# Side-chain changes in a minibinder against a Salmonella enterica glycosyltransferase

Target, a glycosyltransferase sequence from Salmonella enterica: MKISLVVPVFNEEATIPIFYKTVREFEELKPYEVEIVFINDGSKDATESIINKIAASDPLVIPLSFTRNFGKEPALFAE

Starting binder: QNRFELEFPLPLGASMIVTYDKIKDENTPLLIAYMGMLAKVARPMLKKIAKIVDIFEKNGGDFSEADYNEVNQ

The predicted pose of the binder on its target:
């Protein structure tokens, strides 16, 4: 069976390495194929770079980024 | 029942949503953990996931109210 963990993150640079290690070391899930999809919601810390580094060495880690660019949000132009 | 989408409680007020479609082996449960403290909730989350998956494989994709309650004990 394949398991996909969908994990939204925002400014989690300290916790992502710990979470990743915890998932990969969890014995009860080792018989399964475990994918981790990190959804980065515009983090301002090292979250994105840490996720990308993990994904470079683990093909079952998928980095995704939410964009808030819907064209309907005036706040996108107020920065 | 060919598909379910269920919310499972986690410690510290977090929760995860598990979606499963048993039509084919290519189906993948979707888990969404709402986390301010990923590391603290990760092991309880993973224990519940392992139990849920075990039930699915054992029961051929049946998942009853009794199974839900057992996972949440």
């Amino acid at each position: 069976m394949k398991i996909s963990l969908v994990v939204p993150v925002f400014n989690e640079e300290a916790t992502i390495p710990i979470f990743y290690k915890t998932v990969r070391e969890f014995e009860e899930l080792k018989p399964y194929e475990v994918e981790i999809v990190f959804i980065n919601d515009g983090s301002k810390d090292a979250t994105e770079s840490i996720i990308n580094k993990i994904a470079a060495s683990d093909p079952l880690v998928i980095p995704l980024s939410f964009t808030r660019n819907f064209g309907k949000e005036p706040a996108l132009f107020a920065e | 029942q060919n598909r379910f989408e269920l919310e499972f409680p986690l410690p510290l007020g977090a929760s995860m949503i598990v979606t499963y479609d048993k039509i084919k082996d290519e189906n993948t449960p979707l888990l969404i953990a709402y986390m301010g403290m990923l590391a603290k909730v990760a092991r309880p989350m993973l224990k519940k996931i392992a139990k849920i998956v075990d039930i699915f494989e054992k029961n051929g994709g049946d998942f009853s109210e009794a199974d839900y309650n057992e996972v949440n004990q």

All structures and binding effects here were predicted by computation, not measured in a laboratory.

## The binder's helix and third strand

The first variant was Leu46Ser, at a binder helix position that lay against target Thr22, Val23, Phe26 and Leu29. In the prediction it looked like a far worse binder than the parent sequence, here the starting design. No reliable binding arrangement emerged, probably because small, polar serine could not fill that hydrophobic patch.

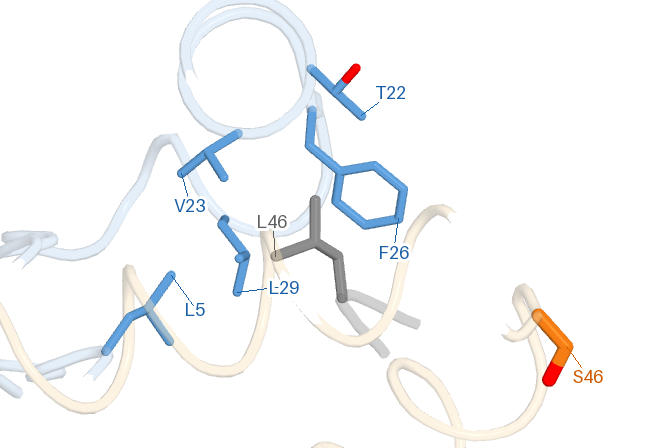
Leu46Ser near target Thr22, Val23, Phe26 and Leu29, with the old side chain gray, the new one orange and target residues blue. The close-ups each come from a single predicted structure, whose polar contacts are dashed; the text goes by what most predictions agree on, which may be fewer bonds.

Leu31Glu+Ala39Ile changed a strand residue that grazed target Ser4 and Val6 and a helix residue that grazed target Ile18. The bottom line was much poorer predicted binding, with no dependable placement. Either the added charge or the extra bulk could have been responsible.

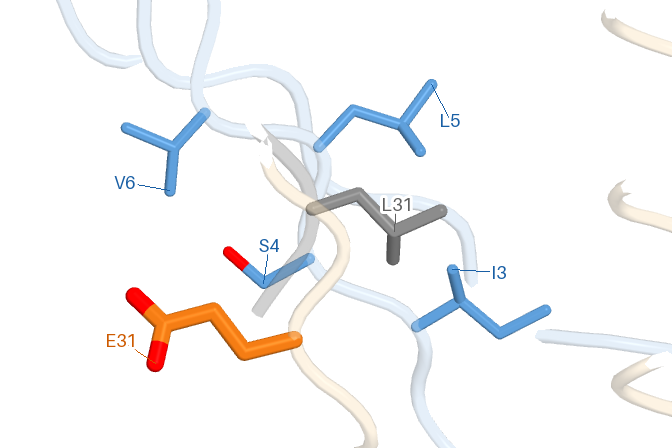
Leu31Glu beside target Ser4, Leu5 and Val6.

Pro29Glu replaced a strand proline resting on target Lys2. Against the parent sequence, predicted binding was a tie. Glutamate only brushed that lysine, while binder Glu57 gained target Met1 and binder Leu38 lost target Phe19, perhaps an even trade.

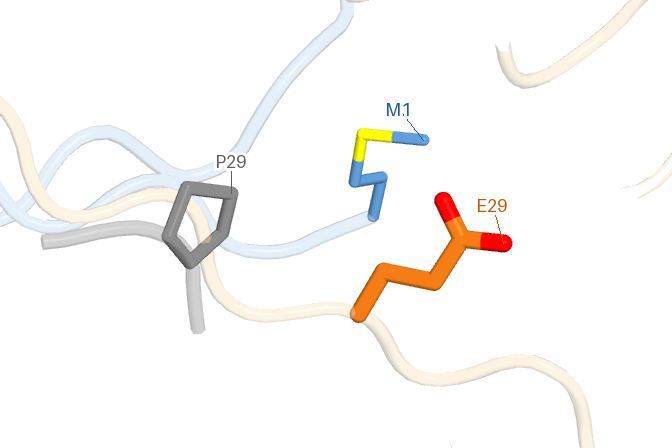
Pro29Glu with target Met1.

Ala42Glu+Leu46Gly changed the helix alanine facing target Phe19 and Thr22, plus the leucine a turn along. Set against the parent sequence, its computed binding was far inferior, and the complex was uncertain. Burying a charge and removing a large nonpolar side chain were both plausible causes.

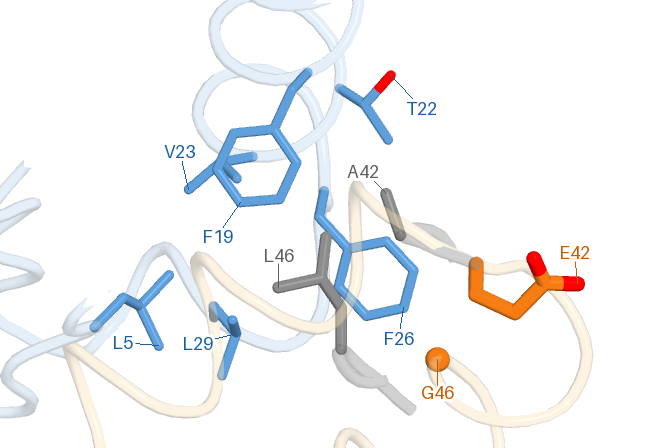
Ala42Glu+Leu46Gly among target Phe19, Thr22, Val23 and Phe26.

In Tyr20Phe+Val53Glu, the old tyrosine had no lasting target contact, while the helix valine sat against target Met1, Ile3 and Tyr32. The modelled variant looked like a much worse binder than the parent sequence and could not be placed reliably. Charge in the valine's hydrophobic site was the likelier culprit, though it was not isolated.

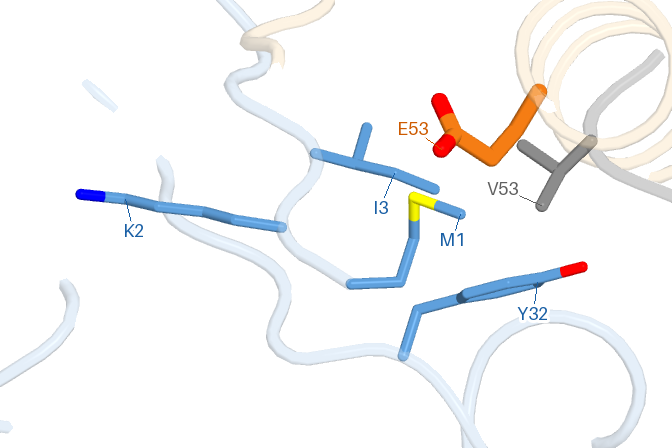
Val53Glu near target Met1, Ile3 and Tyr32.

Thr28Arg changed a strand residue in slight contact with target Lys2. The upshot was far poorer predicted binding, without a well-defined complex. Repulsion from that lysine may have contributed, but so faint a contact explained little.

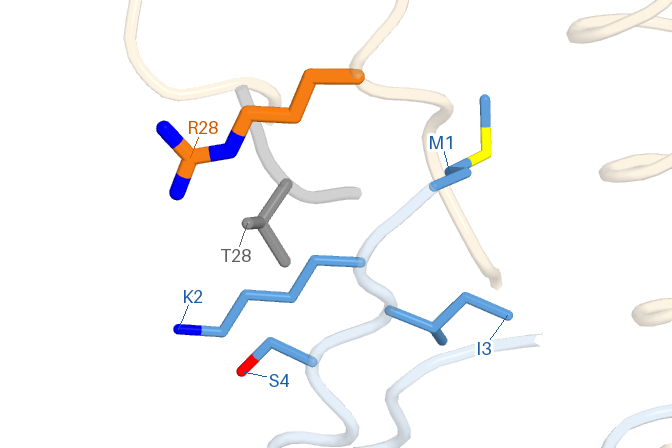
Thr28Arg beside target Met1, Lys2, Ile3 and Ser4.

Pro29Gly+Leu46Tyr replaced the proline on target Lys2 and the leucine by target Val23 and Phe26. The predicted advantage went heavily to the parent sequence, and the variant found no convincing position. Glycine might have loosened the strand, or tyrosine might have crowded the leucine's site.

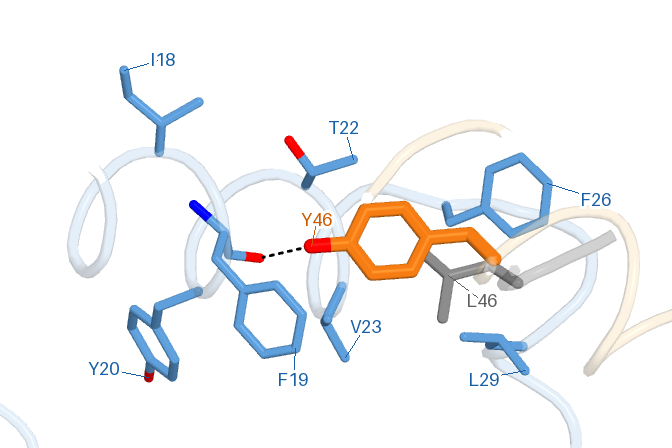
Leu46Tyr among target Thr22, Val23, Phe26 and Leu29.

Leu31Asp changed only the leucine that skimmed target Ser4 and Val6. Compared with the parent sequence, its modelled binding was far inferior, with no trustworthy placement. Together with the earlier glutamate variant, this suggested that negative charge suited the position poorly.

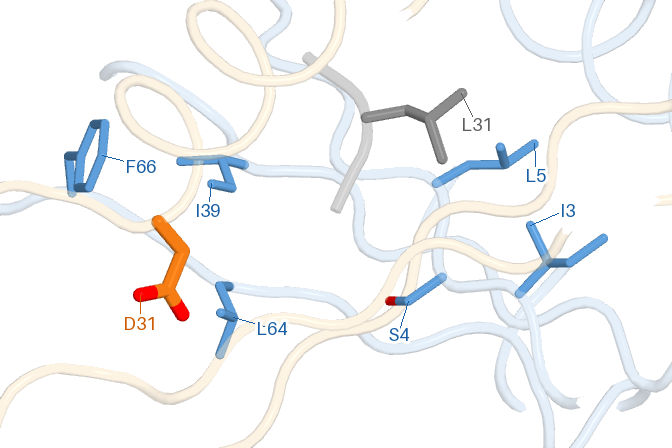
Leu31Asp near target Ile3, Ser4 and Leu5.

Pro29Val put a branched hydrophobic residue where proline had touched target Lys2. It looked like a better binder than the parent sequence in the prediction and was carried forward. Val29 formed backbone hydrogen bonds with target Ser4 and Val6 and lay against target Leu5. Binder Asp25 gained packing on target Met1 and a backbone bond with target Lys2, which binder Glu26 now also touched. Proline lacks the backbone NH used in strand pairing, but glutamate had restored that group without benefit, so valine's strand preference and nonpolar surface probably mattered too.

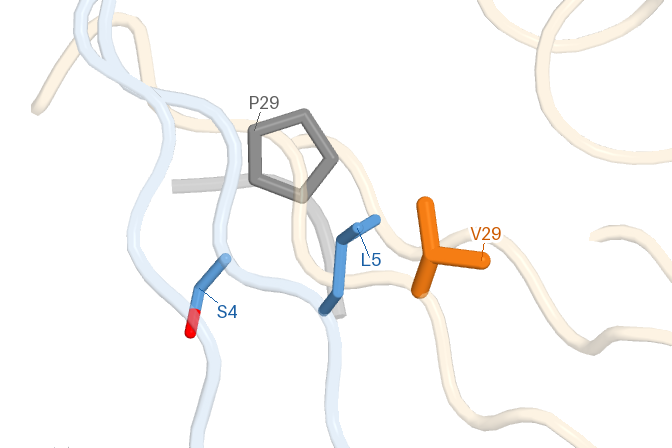
Pro29Val beside target Ser4 and Leu5.

Met45Glu changed a helix residue lying on target Phe19. The bottom line was much poorer predicted binding than for the new parent sequence. Glu45 held no steady contact and the binder shifted. Its Leu38 and Phe56 gained target Thr15 and Met1 respectively, but its Asp25 and Glu26 lost their contacts. A carboxylate was probably a poor partner for the aromatic ring.

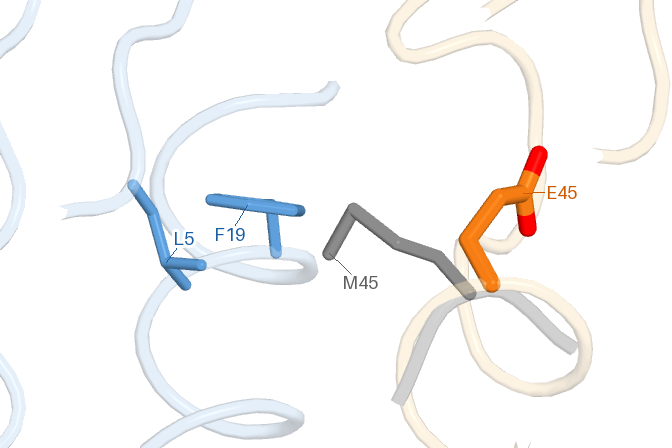
Met45Glu near target Leu5 and Phe19.

Asn27Leu changed a strand residue whose backbone paired with target Lys2 and Ser4. Against the parent sequence, a large predicted advantage went to the variant, and the change was kept. The pairing persisted, binder Tyr20 met target Met1, and binder Asp25 hydrogen-bonded to that methionine's backbone, although binder Leu46 lost target Leu29. Leucine favors strands more than asparagine does and may have steadied this stretch.

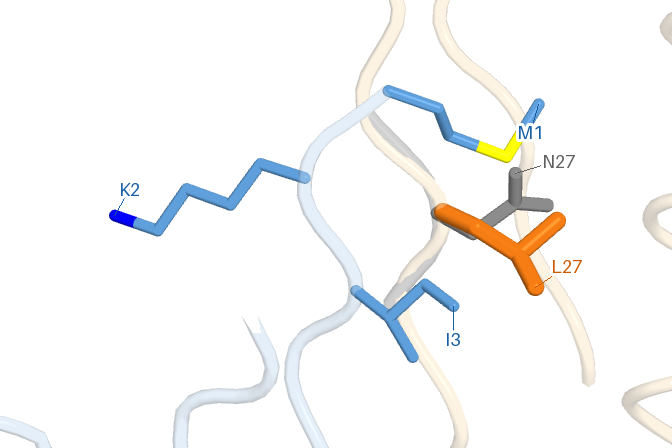
Asn27Leu beside target Met1, Lys2 and Ile3.

Leu31His revisited a residue whose backbone now bonded to target Val6. Set against the parent sequence, its computed binding was indistinguishable, and leucine stayed. The bond survived, suggesting that a largely uncharged replacement was acceptable in the paired strand.

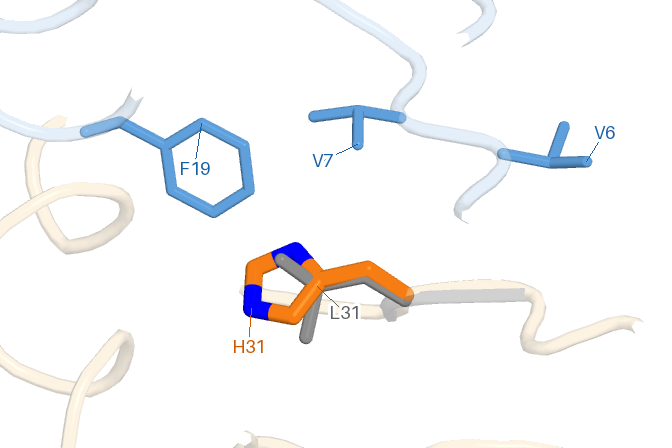
Leu31His near target Val6, Val7 and Phe19.

## The connecting loop and the segments on either side

Arg43Thr+Ala50Lys changed helix residues resting on target Phe26 and Glu28 respectively. As modelled, it looked like neither a better nor a worse binder than the parent sequence and was dropped. Thr43 only grazed target Thr22, Lys50 reached target Glu28 and Leu29, and binder Val53 lost target Ile3. Gains and losses may have cancelled.

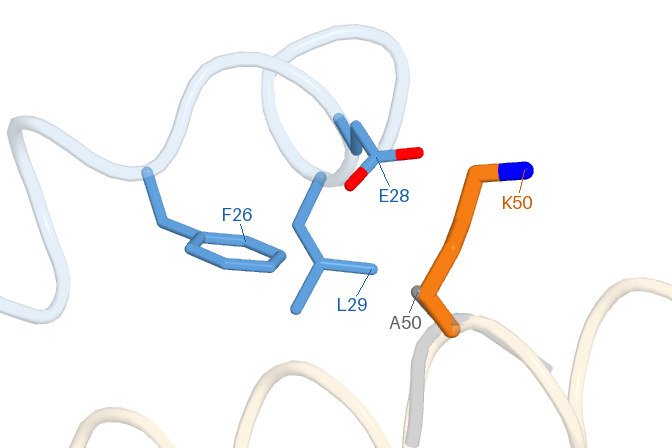
Ala50Lys near target Phe26, Glu28 and Leu29.

Met35Ala shortened a loop residue that leaned on target Phe10. The net result was essentially unaffected predicted binding, so methionine stayed. Alanine merely brushed target Glu12, implying that the old packing contributed little.

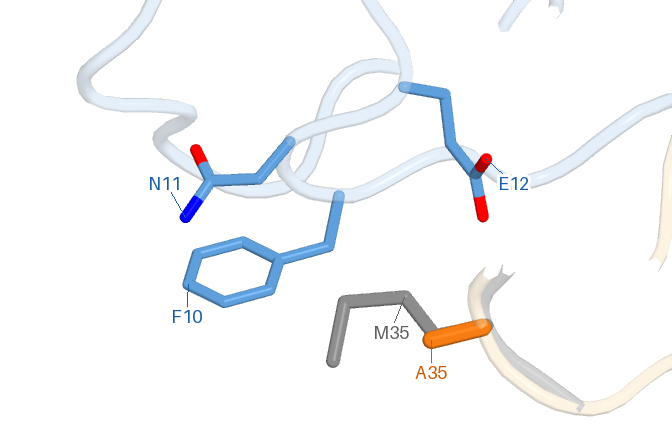
Met35Ala beside target Phe10, Asn11 and Glu12.

Glu26Ala+Ile49Gln altered a strand residue on target Lys2 and a helix residue on target Ile3 and Leu29. The computed advantage lay strongly with the parent sequence, and the variant's placement was unreliable. Losing a charge attraction or putting an amide in a hydrophobic site could each have explained it.

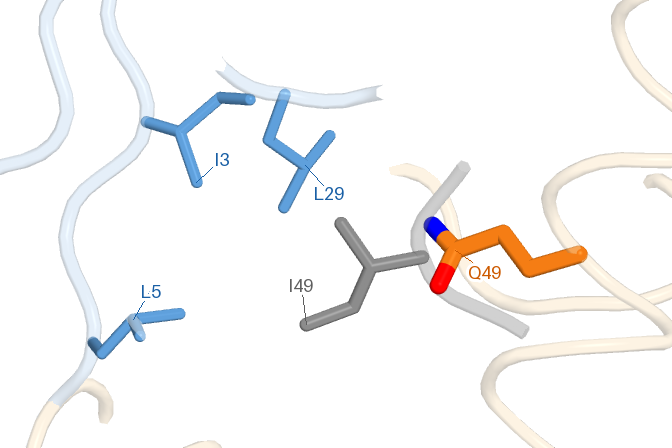
Ile49Gln among target Ile3, Leu5 and Leu29.

Glu26Ile changed only the glutamate beside target Lys2. Next to the parent sequence, its predicted binding was far inferior, with no clear bound arrangement. Since isoleucine suits strands, the likelier problem was losing the negative charge near the lysine.

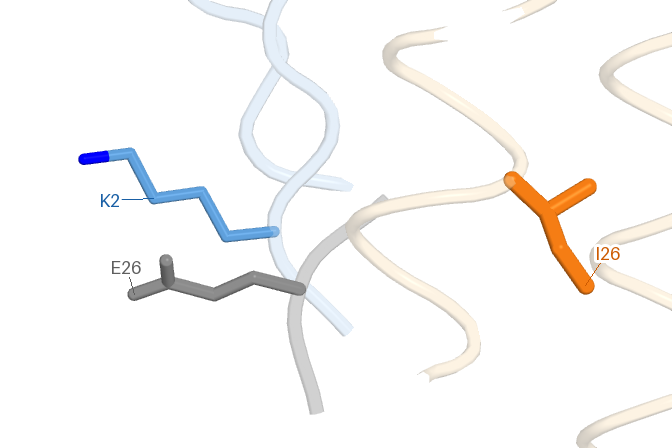
Glu26Ile beside target Lys2.

Met35Gln+Phe56Leu changed the loop methionine on target Phe10 and a helix phenylalanine that scarcely reached target Met1. The modelled variant looked like a better binder than the parent sequence, and both changes were kept. Gln35 hydrogen-bonded to the backbone of target Phe10 and Asn11, and Leu56 settled against target Met1. Binder Leu31 gained target Phe19, while binder Glu26 and Val53 lost their packing on target Lys2 and Ile3 respectively. The amide's bonds, the leucine's fit or both could have supplied the gain.

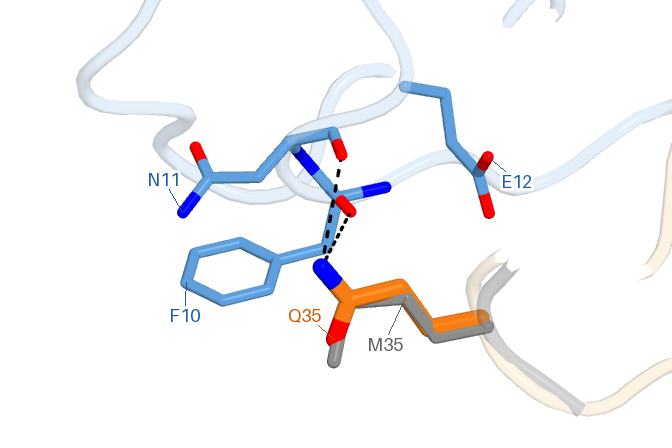
Met35Gln beside target Phe10, Asn11 and Glu12.

Thr28Asn+Gly36Lys changed a threonine now skimming target Ser4 and Val6 and a loop glycine whose backbone bonded to target Glu12. The bottom line was unaffected predicted binding, and neither change was kept. Those contacts persisted, probably because they depended little on the side chains.

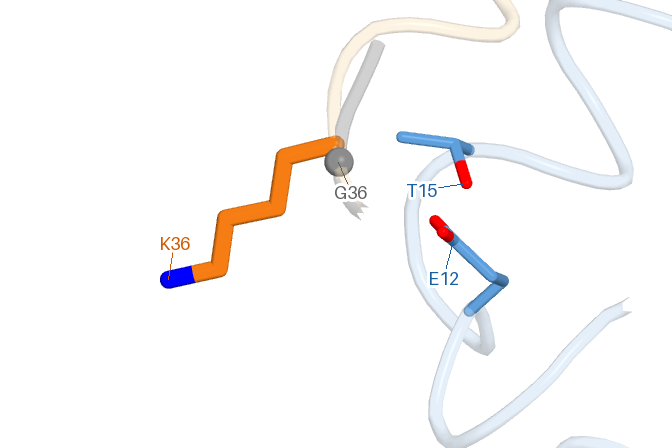
Gly36Lys near target Glu12 and Thr15.

Thr28His+Gln35Ser changed the same threonine and the glutamine bonded to target Phe10 and Asn11. Against the parent sequence, computed binding was a tie, so the parent stayed. His28 rested on target Ser4, perhaps compensating for Ser35, which bonded only to the backbone of target Phe10.

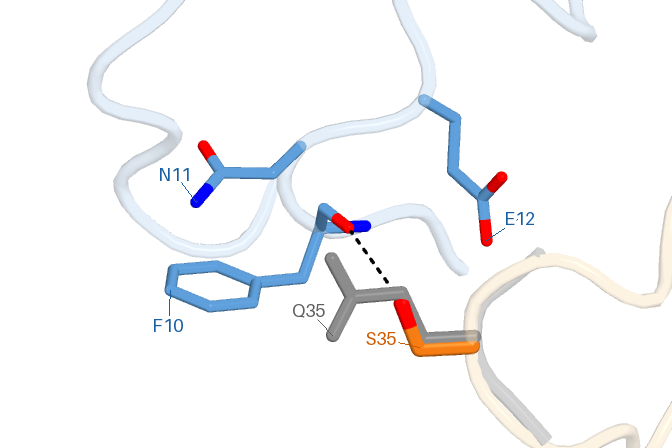
Gln35Ser beside target Phe10, Asn11 and Glu12.

## The whole interface

The best design, Asn27Leu+Pro29Val+Met35Gln+Phe56Leu, was predicted to bind far better than the start: QNRFELEFPLPLGASMIVTYDKIKDELTVLLIAYQGMLAKVARPMLKKIAKIVDILEKNGGDFSEADYNEVNQ

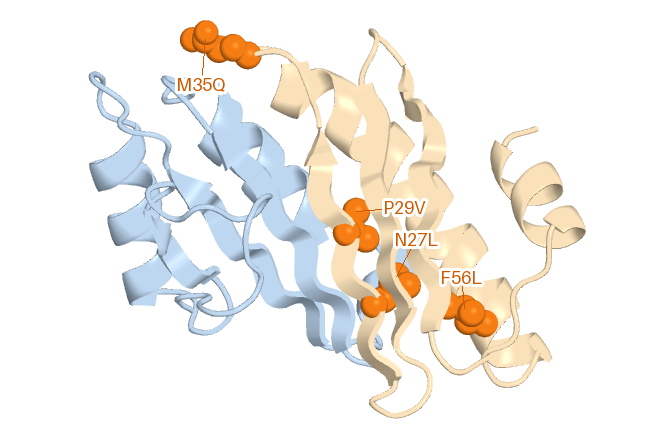
The final complex, with the target pale blue, the binder pale orange and side chains that differ from the start as orange spheres.

The predictions favored a binder strand that paired with target Lys2, Ser4 and Val6 through the backbones of positions 25, 27, 29 and 31. Hydrophobic, strand-compatible residues did best at 27 and 29, where leucine and valine ended up against target Ile3 and Leu5. In the binder loop, position 35 accepted several side chains, and glutamine's advantage was seen only together with Leu56.

On the binder helix, the predictions favored a nonpolar face: Leu38, Ala42 and Met45 around target Phe19, Leu46 against target Val23 and Phe26, Ile49 on target Leu29, and Val53 and Leu56 on target Met1. They argued against serine at binder position 46, acids at 31 or 45, replacing Glu26, and arginine at 28, which was tried only on the starting design. Glutamate at 42 or 53, glutamine at 49, and glycine or tyrosine at 46 also looked risky, though each was tried only alongside another change.